# Side-chain changes in an antibody against a gene transfer agent family protein

The target was a gene transfer agent family protein from Hyphomicrobiales.

Target sequence: MTAIKSPVHRAFFGDKDYDFSLAPELIDELERLTGCGVGKLCKRFFAGDFGFREVLNIIRLGLIGGGETPKAAASLVAAYGERRPIMETYPLAVAILETLALGKATNTEEEG

Starting antibody Fv, numbered sequentially along each chain: VH: EVQLQQSGAELVRPGASVKLSCTTSGFTGDHYTIHWVKQRPEQGLEWIGRLITSDGDTKYDPKFQGKATITVDTSSNTAYLHLSSLTSEDTAVYYCDGVLGLGSESYWGPGTSVTVSS VL: DIVMTQSPSSLTVTTGEKVTMTCKSSQSLYVSFIGINLITWYQQKPGQSPKLLIYWGSTRYSGVPDRFTGSGSGTDFTLSISGVQAEDLAVYYCQNHRVEPHTFGAGTKLELK

In silico complex, binder last:
Amino acid sequence: MTAIKSPVHRAFFGDKDYDFSLAPELIDELERLTGCGVGKLCKRFFAGDFGFREVLNIIRLGLIGGGETPKAAASLVAAYGERRPIMETYPLAVAILETLALGKATNTEEEG
Amino acid sequence: EVQLQQSGAELVRPGASVKLSCTTSGFTGDHYTIHWVKQRPEQGLEWIGRLITSDGDTKYDPKFQGKATITVDTSSNTAYLHLSSLTSEDTAVYYCDGVLGLGSESYWGPGTSVTVSS
Amino acid sequence: DIVMTQSPSSLTVTTGEKVTMTCKSSQSLYVSFIGINLITWYQQKPGQSPKLLIYWGSTRYSGVPDRFTGSGSGTDFTLSISGVQAEDLAVYYCQNHRVEPHTFGAGTKLELK
Repeated sequence: MTAIKSPVHRAFFGDKDYDFSLAPELIDELERLTGCGVGKLCKRFFAGDFGFREVLNIIRLGLIGGGETPKAAASLVAAYGERRPIMETYPLAVAILETLALGKATNTEEEG
Repeated sequence: EVQLQQSGAELVRPGASVKLSCTTSGFTGDHYTIHWVKQRPEQGLEWIGRLITSDGDTKYDPKFQGKATITVDTSSNTAYLHLSSLTSEDTAVYYCDGVLGLGSESYWGPGTSVTVSS
Repeated sequence: DIVMTQSPSSLTVTTGEKVTMTCKSSQSLYVSFIGINLITWYQQKPGQSPKLLIYWGSTRYSGVPDRFTGSGSGTDFTLSISGVQAEDLAVYYCQNHRVEPHTFGAGTKLELK
């Protein structure tokens, strides 16, 4: 059986473009960190109900799922996330959760 | 406050092309999705397509494949709608709409009127 | 593509009346793990851009009067206005946000007698 790849959100963060993805094991960790099921977390975030640390944890775990080591992801969030206006980081966290929720329609021509 | 500004009205001849702009201000990141919507005079709304501003990914309604091309210049926070091979059927107001949160946020530009006159 | 069927195409009412309009999608707009319906209602007054009225099927956007109520689930959705006022004269559109293309309904035009 072919494994289904987790949806990826690609965006500029800090110094370059990164991939952000929340694979199942990272969803488990996010639920542990927030105390909140991921469905409820998505709905809260999309409605503007979020915590400062929750935003940063979504970005950090997204970076890990996108291919960064845990140490590198933590360093990136510390360098480029923690001291930024929250209205710069919150939309990124929302975009990561949107991609988790519905994926991204591909722009490929491989239809066939 | 998030605001979308659109380029001014266009009067063009059939067969020509036009490039409409949509500039966002008040955004502090490039994570909104920009949707383009067509409205012919006294008609309903038609979804043209959308652009994910973070990576330039686009999707179009099949009706607009080959007619419309959506691009972005992230340095100026400006999305563009290029319309080619214009006909009288392309006479419309074209809106951009900045969307986040699976539709919980939606910010419409004022629209750009395009008139194709033969 | 999802077809969004709005009815009626127009309504003529007196101020203070309750109006109801419907939007039916050709497939479900419900996202179960979040618990929302990805349908949006817009109001477009003459000469203006559309404005977000109701998102997720039933949630009023900030500043929308509580006389506007969105309801329904799955494929069948309703927008109701209790006590229509003169400023409610507009065309109301529903839009699918679940599946691209994000198709619109044809609109329901609200007029006063």

All structures and outcomes here were computed, and none was measured in an experiment.

## Heavy-chain p.His31Gly

His31, in CDR-H1, rested against target Pro91 and Leu92. With glycine there, the antibody was predicted to bind far less readily. No reliable binding arrangement emerged, probably because removing the side chain uncovered this nonpolar helix surface.

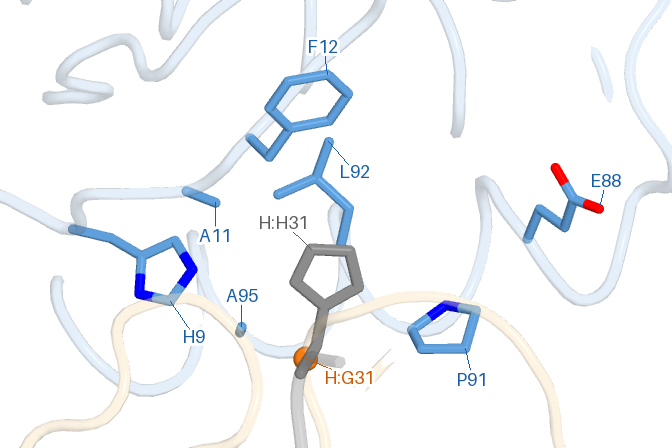
Heavy-chain p.His31Gly near target Pro91 and Leu92, with the old side chain gray, the new one orange and target residues blue. Dashes in these pictures mark polar contacts in a single prediction; only those that persist from model to model count as bonds in the text.

## Heavy-chain p.Ser104Arg / light-chain p.Val99Asn

Ser104, in CDR-H3, hydrogen-bonded to the backbone of target Phe46, while Val99, in CDR-L3, had no steady contact. The prediction was a large loss. The complex could not be modelled with confidence. Arginine may have been too long for the serine's place, but neither change was tested alone.

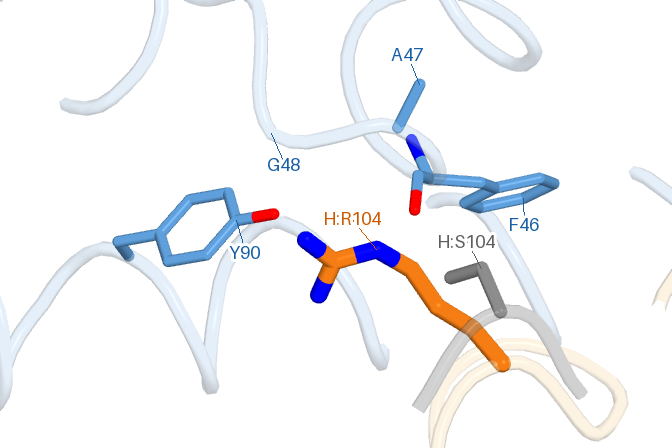
Heavy-chain p.Ser104Arg near target Phe46 and Ala47.

## Light-chain p.Phe33Glu

Phe33, in CDR-L1, lay against target Ala101. Glutamate was computed to be strongly affinity-reducing. It left the antibody without a dependable placement, plausibly because a carboxylate is costly to bury against a nonpolar surface.

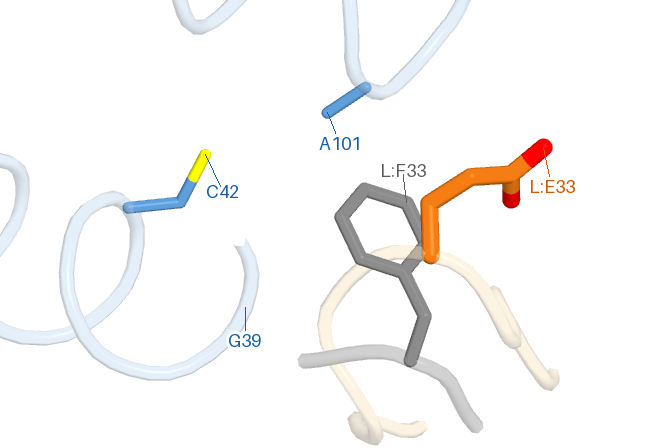
Light-chain p.Phe33Glu near target Gly39, Cys42 and Ala101.

## Heavy-chain p.Leu100Phe/p.Leu102Ala

In CDR-H3, Leu100 touched target Pro91 and Val94. Leu102 touched target Phe46, Glu98 and Leu102, and its backbone hydrogen-bonded to Glu98. This variant beat the starting antibody on predicted affinity and became the best design so far.

Phe100 added target Tyr90 to the leucine's contacts. Ala102 kept Phe46 and the hydrogen bond but gave up its other packing, and light-chain Ile34 left target Lys43. The broader ring probably covered the helix better, although the two changes shared the result.

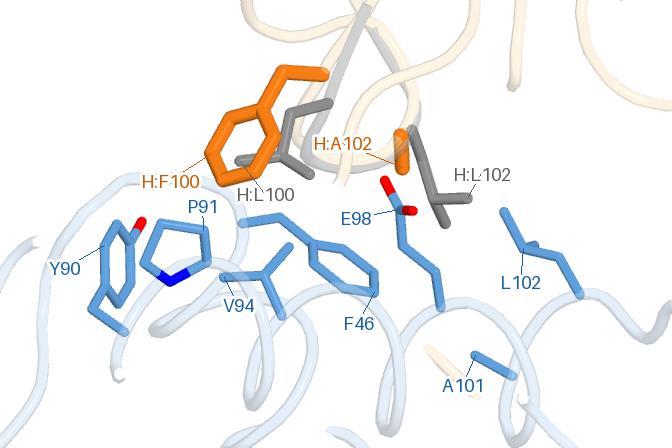
Heavy-chain p.Leu100Phe/p.Leu102Ala near target Phe46, Tyr90, Pro91, Val94 and Glu98.

## Heavy-chain p.Phe100Tyr / light-chain p.Phe33Trp

Phe100 covered target Tyr90, Pro91 and Val94, and Phe33 now lay against target Val38, Leu100 and Ala101. The predicted effect was unfavorable. Tyr100 lost Tyr90, while Trp33 added target Gly39 and Cys42, and light-chain Ile34 regained target Lys43. The tyrosine hydroxyl or the larger tryptophan may have fitted poorly despite the added contacts.

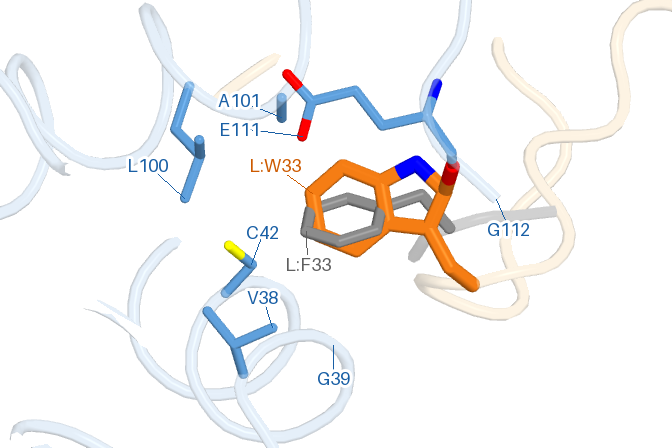
Light-chain p.Phe33Trp near target Val38, Gly39, Cys42, Leu100 and Ala101.

## Heavy-chain p.Thr28Phe/p.Phe100Leu

Thr28, in CDR-H1, touched target Met87 and Glu88, next to the patch covered by Phe100. The variant was expected to bind less readily than the best design so far. Phe28 traded Glu88 for Pro91, and the restored leucine reached only target Val94. This was consistent with a preference for phenylalanine at position 100, though Phe28 could also have contributed.

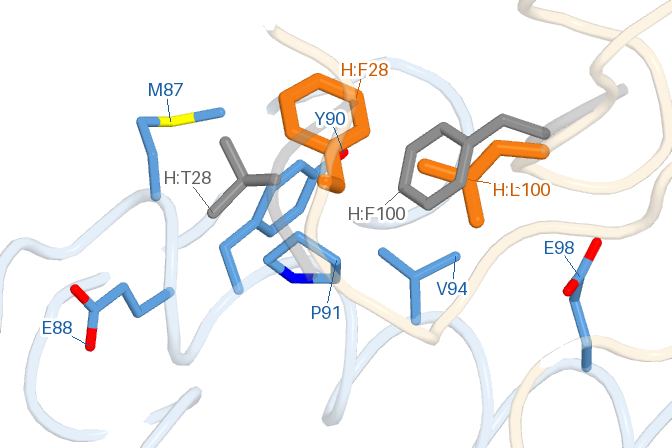
Heavy-chain p.Thr28Phe/p.Phe100Leu near target Met87, Glu88, Tyr90, Pro91 and Val94.

## Heavy-chain p.Gly101Ser / light-chain p.Ile34Thr

The backbone of Gly101, in CDR-H3, hydrogen-bonded to target Glu98, and Ile34, in CDR-L1, touched target Cys42 and Ala101. Predicted binding fell steeply. The antibody settled in a different position, with Ser101 making backbone hydrogen bonds to target Asp15 and Tyr18, and Thr34 grazing target Ala74. Either added hydroxyl may have been unwelcome at the original site.

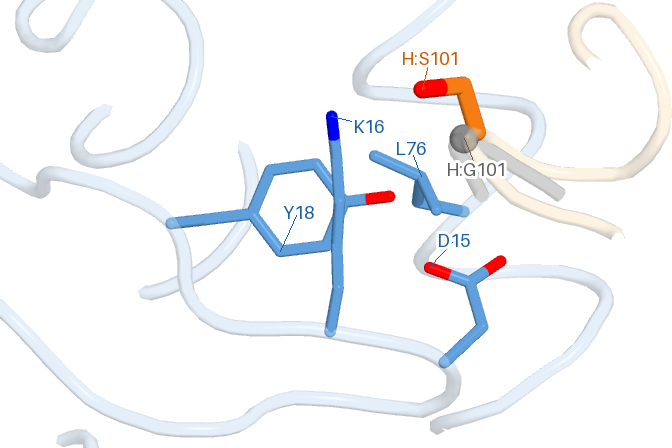
Heavy-chain p.Gly101Ser near target Asp15 and Tyr18, with the earlier antibody superimposed on the new arrangement.

## Light-chain p.Ile34Trp

This change replaced only the isoleucine that met target Cys42 and Ala101. It was computed to reduce affinity sharply. No convincing complex formed, suggesting that the space between those helical residues could not take so large a ring.

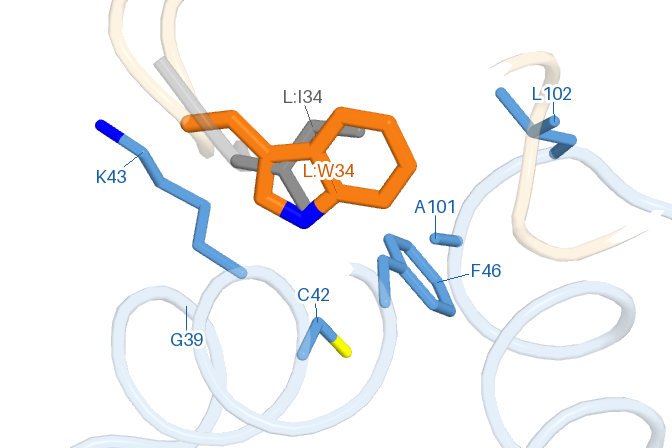
Light-chain p.Ile34Trp near target Cys42, Lys43 and Ala101.

## Heavy-chain p.Phe100Val / light-chain p.Phe33Tyr

Phe100 sat on target Tyr90, Pro91 and Val94, and Phe33 on target Val38, Leu100 and Ala101. The variant lost heavily to the best design so far on predicted affinity. Its placement was uncertain. Valine may have been too short for one patch, or tyrosine too polar for the other.

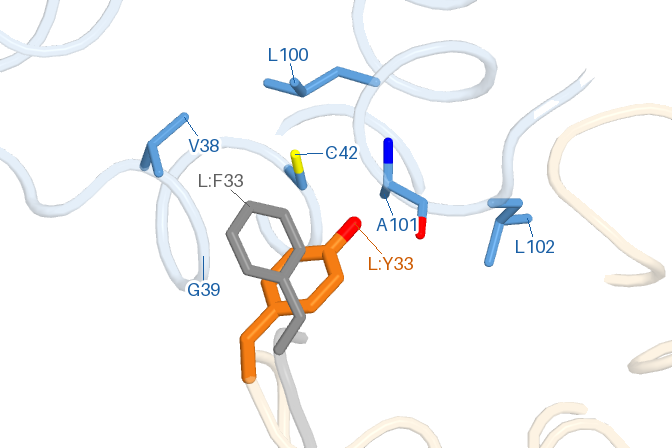
Light-chain p.Phe33Tyr near target Val38, Leu100 and Ala101, with the variant superimposed on the earlier arrangement.

## Heavy-chain p.Ser104Asp / light-chain p.Phe33Val

Ser104 bonded to the backbone of target Phe46, and Phe33 covered the patch around target Val38. The computed effect was highly unfavorable. No trustworthy arrangement was found. Aspartate could not donate serine's hydrogen bond and valine offered less surface than phenylalanine, but their shares of the loss remained unknown.

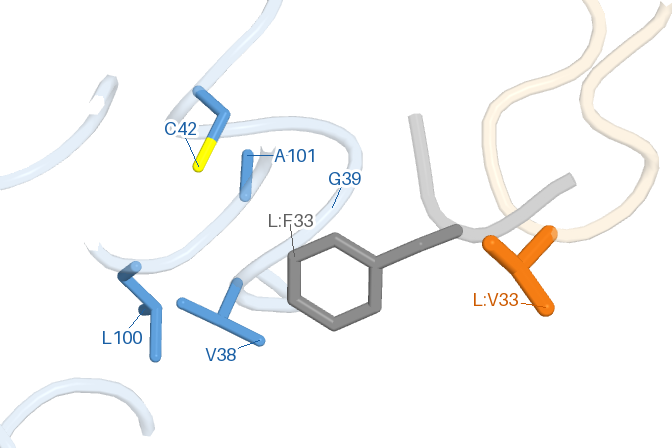
Light-chain p.Phe33Val near target Val38, Leu100 and Ala101, with the variant superimposed on the earlier arrangement.

## Heavy-chain p.Ile52Trp

Ile52, in CDR-H2, touched only target Lys104. With tryptophan, the antibody was predicted to bind more readily, and this became the best design so far.

Trp52 kept Lys104 and reached target His9, Ala95 and Glu98. Heavy-chain Asp55 gained contact with target Arg10, while heavy-chain Gly101 lost its hydrogen bond to Glu98. The broad indole probably filled spare room where a strand, a helix and a loop of the target met.

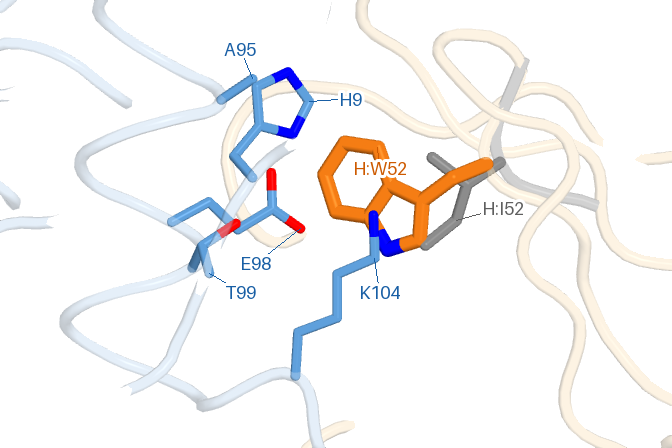
Heavy-chain p.Ile52Trp near target His9, Ala95, Glu98 and Lys104.

## Heavy-chain p.Ser54Gly

Ser54, in CDR-H2, hydrogen-bonded to the backbone of target Arg10 and touched Ala11. The prediction was a large loss. Gly54 only brushed Arg10, so the hydroxyl had probably anchored the loop to the target's strand. Glycine may also have made the loop more flexible.

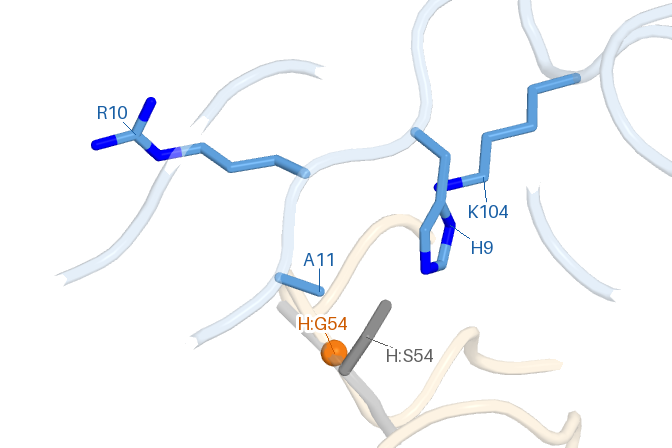
Heavy-chain p.Ser54Gly near target Arg10 and Ala11.

## Heavy-chain p.Ala102Arg / light-chain p.Phe33Leu

Ala102 touched target Phe46 and Glu98, bonding to the latter through its backbone, while Phe33 lay on target Val38, Leu100 and Ala101. The pair was computed to be strongly affinity-reducing. The model gave no credible complex, and thus no evidence of arginine pairing with Glu98. Crowding by arginine or loss of the aromatic ring could have been responsible.

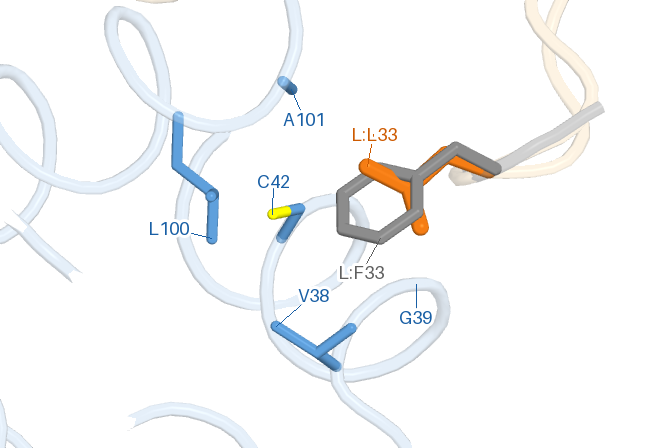
Light-chain p.Phe33Leu near target Val38, Leu100 and Ala101.

## Heavy-chain p.Gly101Ala / light-chain p.Gly35Asp

Gly101 made only glancing contact with target Phe46, Val94 and Glu98, as did Gly35, in CDR-L1, with target Lys43. The variant won on predicted affinity and became the best design so far.

Ala101 packed against Phe46. Asp35 formed a salt bridge and a backbone hydrogen bond with Lys43, which lost contact with light-chain Trp56. A methyl group beside a ring and an acid beside a lysine were both plausible gains, but neither was isolated.

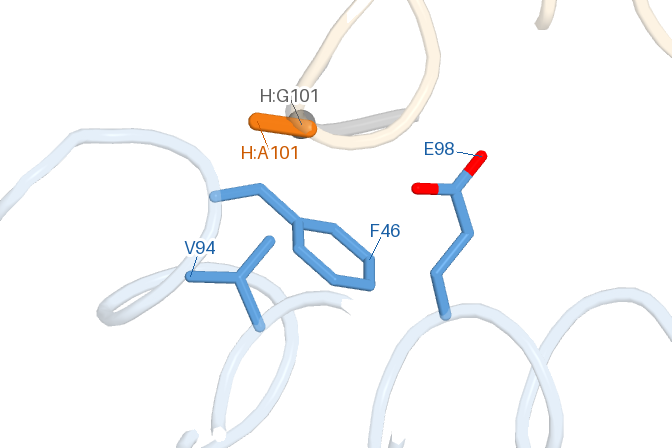
Heavy-chain p.Gly101Ala near target Phe46, Val94 and Glu98.

## Heavy-chain p.Asp55Ser/p.Ser104Ala

Asp55, in CDR-H2, touched target Arg10 and formed a salt bridge with Lys104, while Ser104 bonded to the backbone of target Phe46. The predicted effect was roughly nil, and the changes were not kept. Ser55 retained only Arg10, Ala104 scarcely met Phe46, and heavy-chain Trp52 lost Lys104. The contacts did not explain the tie, though water may have competed for both polar interactions, limiting their worth.

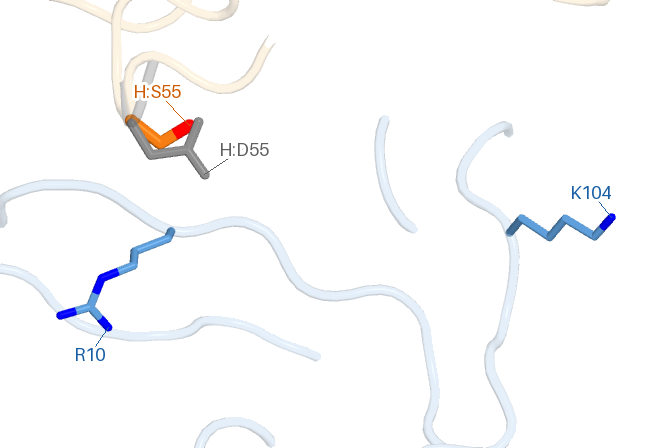
Heavy-chain p.Asp55Ser near target Arg10 and Lys104.

## Heavy-chain p.Trp52Tyr

Trp52 spanned target His9, Ala95, Glu98 and Lys104. With tyrosine, the antibody was expected to bind less readily. Tyr52 kept only Lys104, and heavy-chain Asp55 lost its salt bridge. Heavy-chain Ala101 gained a backbone hydrogen bond to target Glu98 and light-chain Trp56 regained target Lys43, but these apparently did not compensate. Like isoleucine, tyrosine seemed too small to span the site.

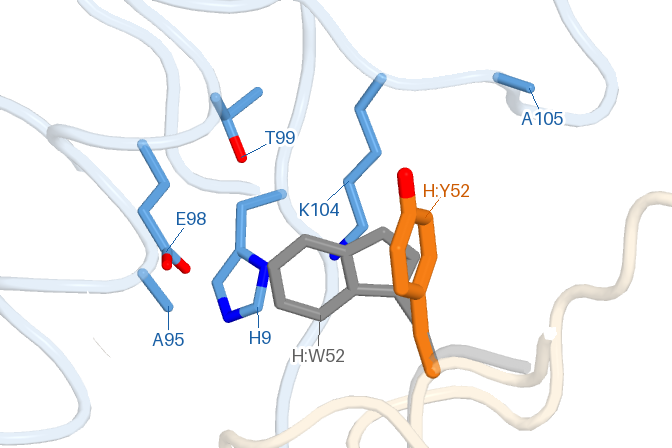
Heavy-chain p.Trp52Tyr near target His9, Ala95, Glu98 and Lys104.

## Heavy-chain p.Ser104Tyr

Ser104 still hydrogen-bonded to the backbone of target Phe46. The prediction for tyrosine was a loss. Tyr104 packed against target Phe46 and Ala47 and bonded to the Ala47 backbone, while heavy-chain Ala102 gained packing with target Glu98. These contacts did not account for the decline, though the tolerance of alanine hinted that small size mattered here.

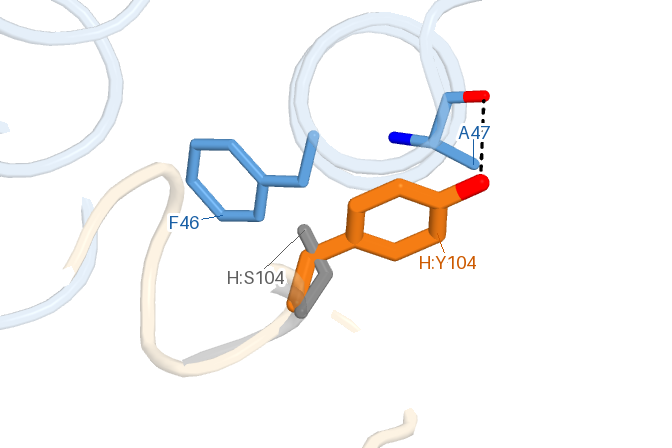
Heavy-chain p.Ser104Tyr near target Phe46 and Ala47.

## The best design and what the target favors

The best design overall carried heavy-chain p.Ile52Trp/p.Leu100Phe/p.Gly101Ala/p.Leu102Ala and light-chain p.Gly35Asp. It was predicted to bind far better than the starting antibody, with a confidently modelled interface.

Final sequence: VH: EVQLQQSGAELVRPGASVKLSCTTSGFTGDHYTIHWVKQRPEQGLEWIGRLWTSDGDTKYDPKFQGKATITVDTSSNTAYLHLSSLTSEDTAVYYCDGVFAAGSESYWGPGTSVTVSS VL: DIVMTQSPSSLTVTTGEKVTMTCKSSQSLYVSFIDINLITWYQQKPGQSPKLLIYWGSTRYSGVPDRFTGSGSGTDFTLSISGVQAEDLAVYYCQNHRVEPHTFGAGTKLELK

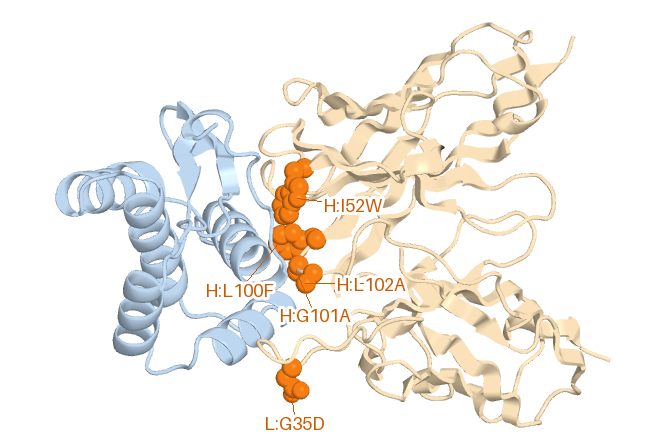
The whole final complex, with the target pale blue, the antibody pale orange and side chains that differ from the start as orange spheres.

On the heavy chain, the predictions favored tryptophan at 52, reaching from target His9 to Lys104, and phenylalanine at 100, covering target Tyr90, Pro91 and Val94. They also favored keeping His31 against target Pro91 and Leu92, and Ser54 bonded to the target's strand. Small residues suited the area around target Phe46: alanine at heavy-chain 101 and 102, and serine or perhaps alanine at 104.

On the light chain, they favored phenylalanine at 33 for the nonpolar patch of target Val38, Leu100 and Ala101, isoleucine at 34 beside target Cys42, and aspartate at 35 facing target Lys43. Support for that aspartate, and for heavy-chain positions 100 to 102, came only from paired changes.

The predictions argued against glycine at heavy-chain 31 or 54, bulk at heavy-chain 104 or light-chain 34, and negative charge at light-chain 33. They favored side chains matched to each patch in size and polarity over those that merely added contacts.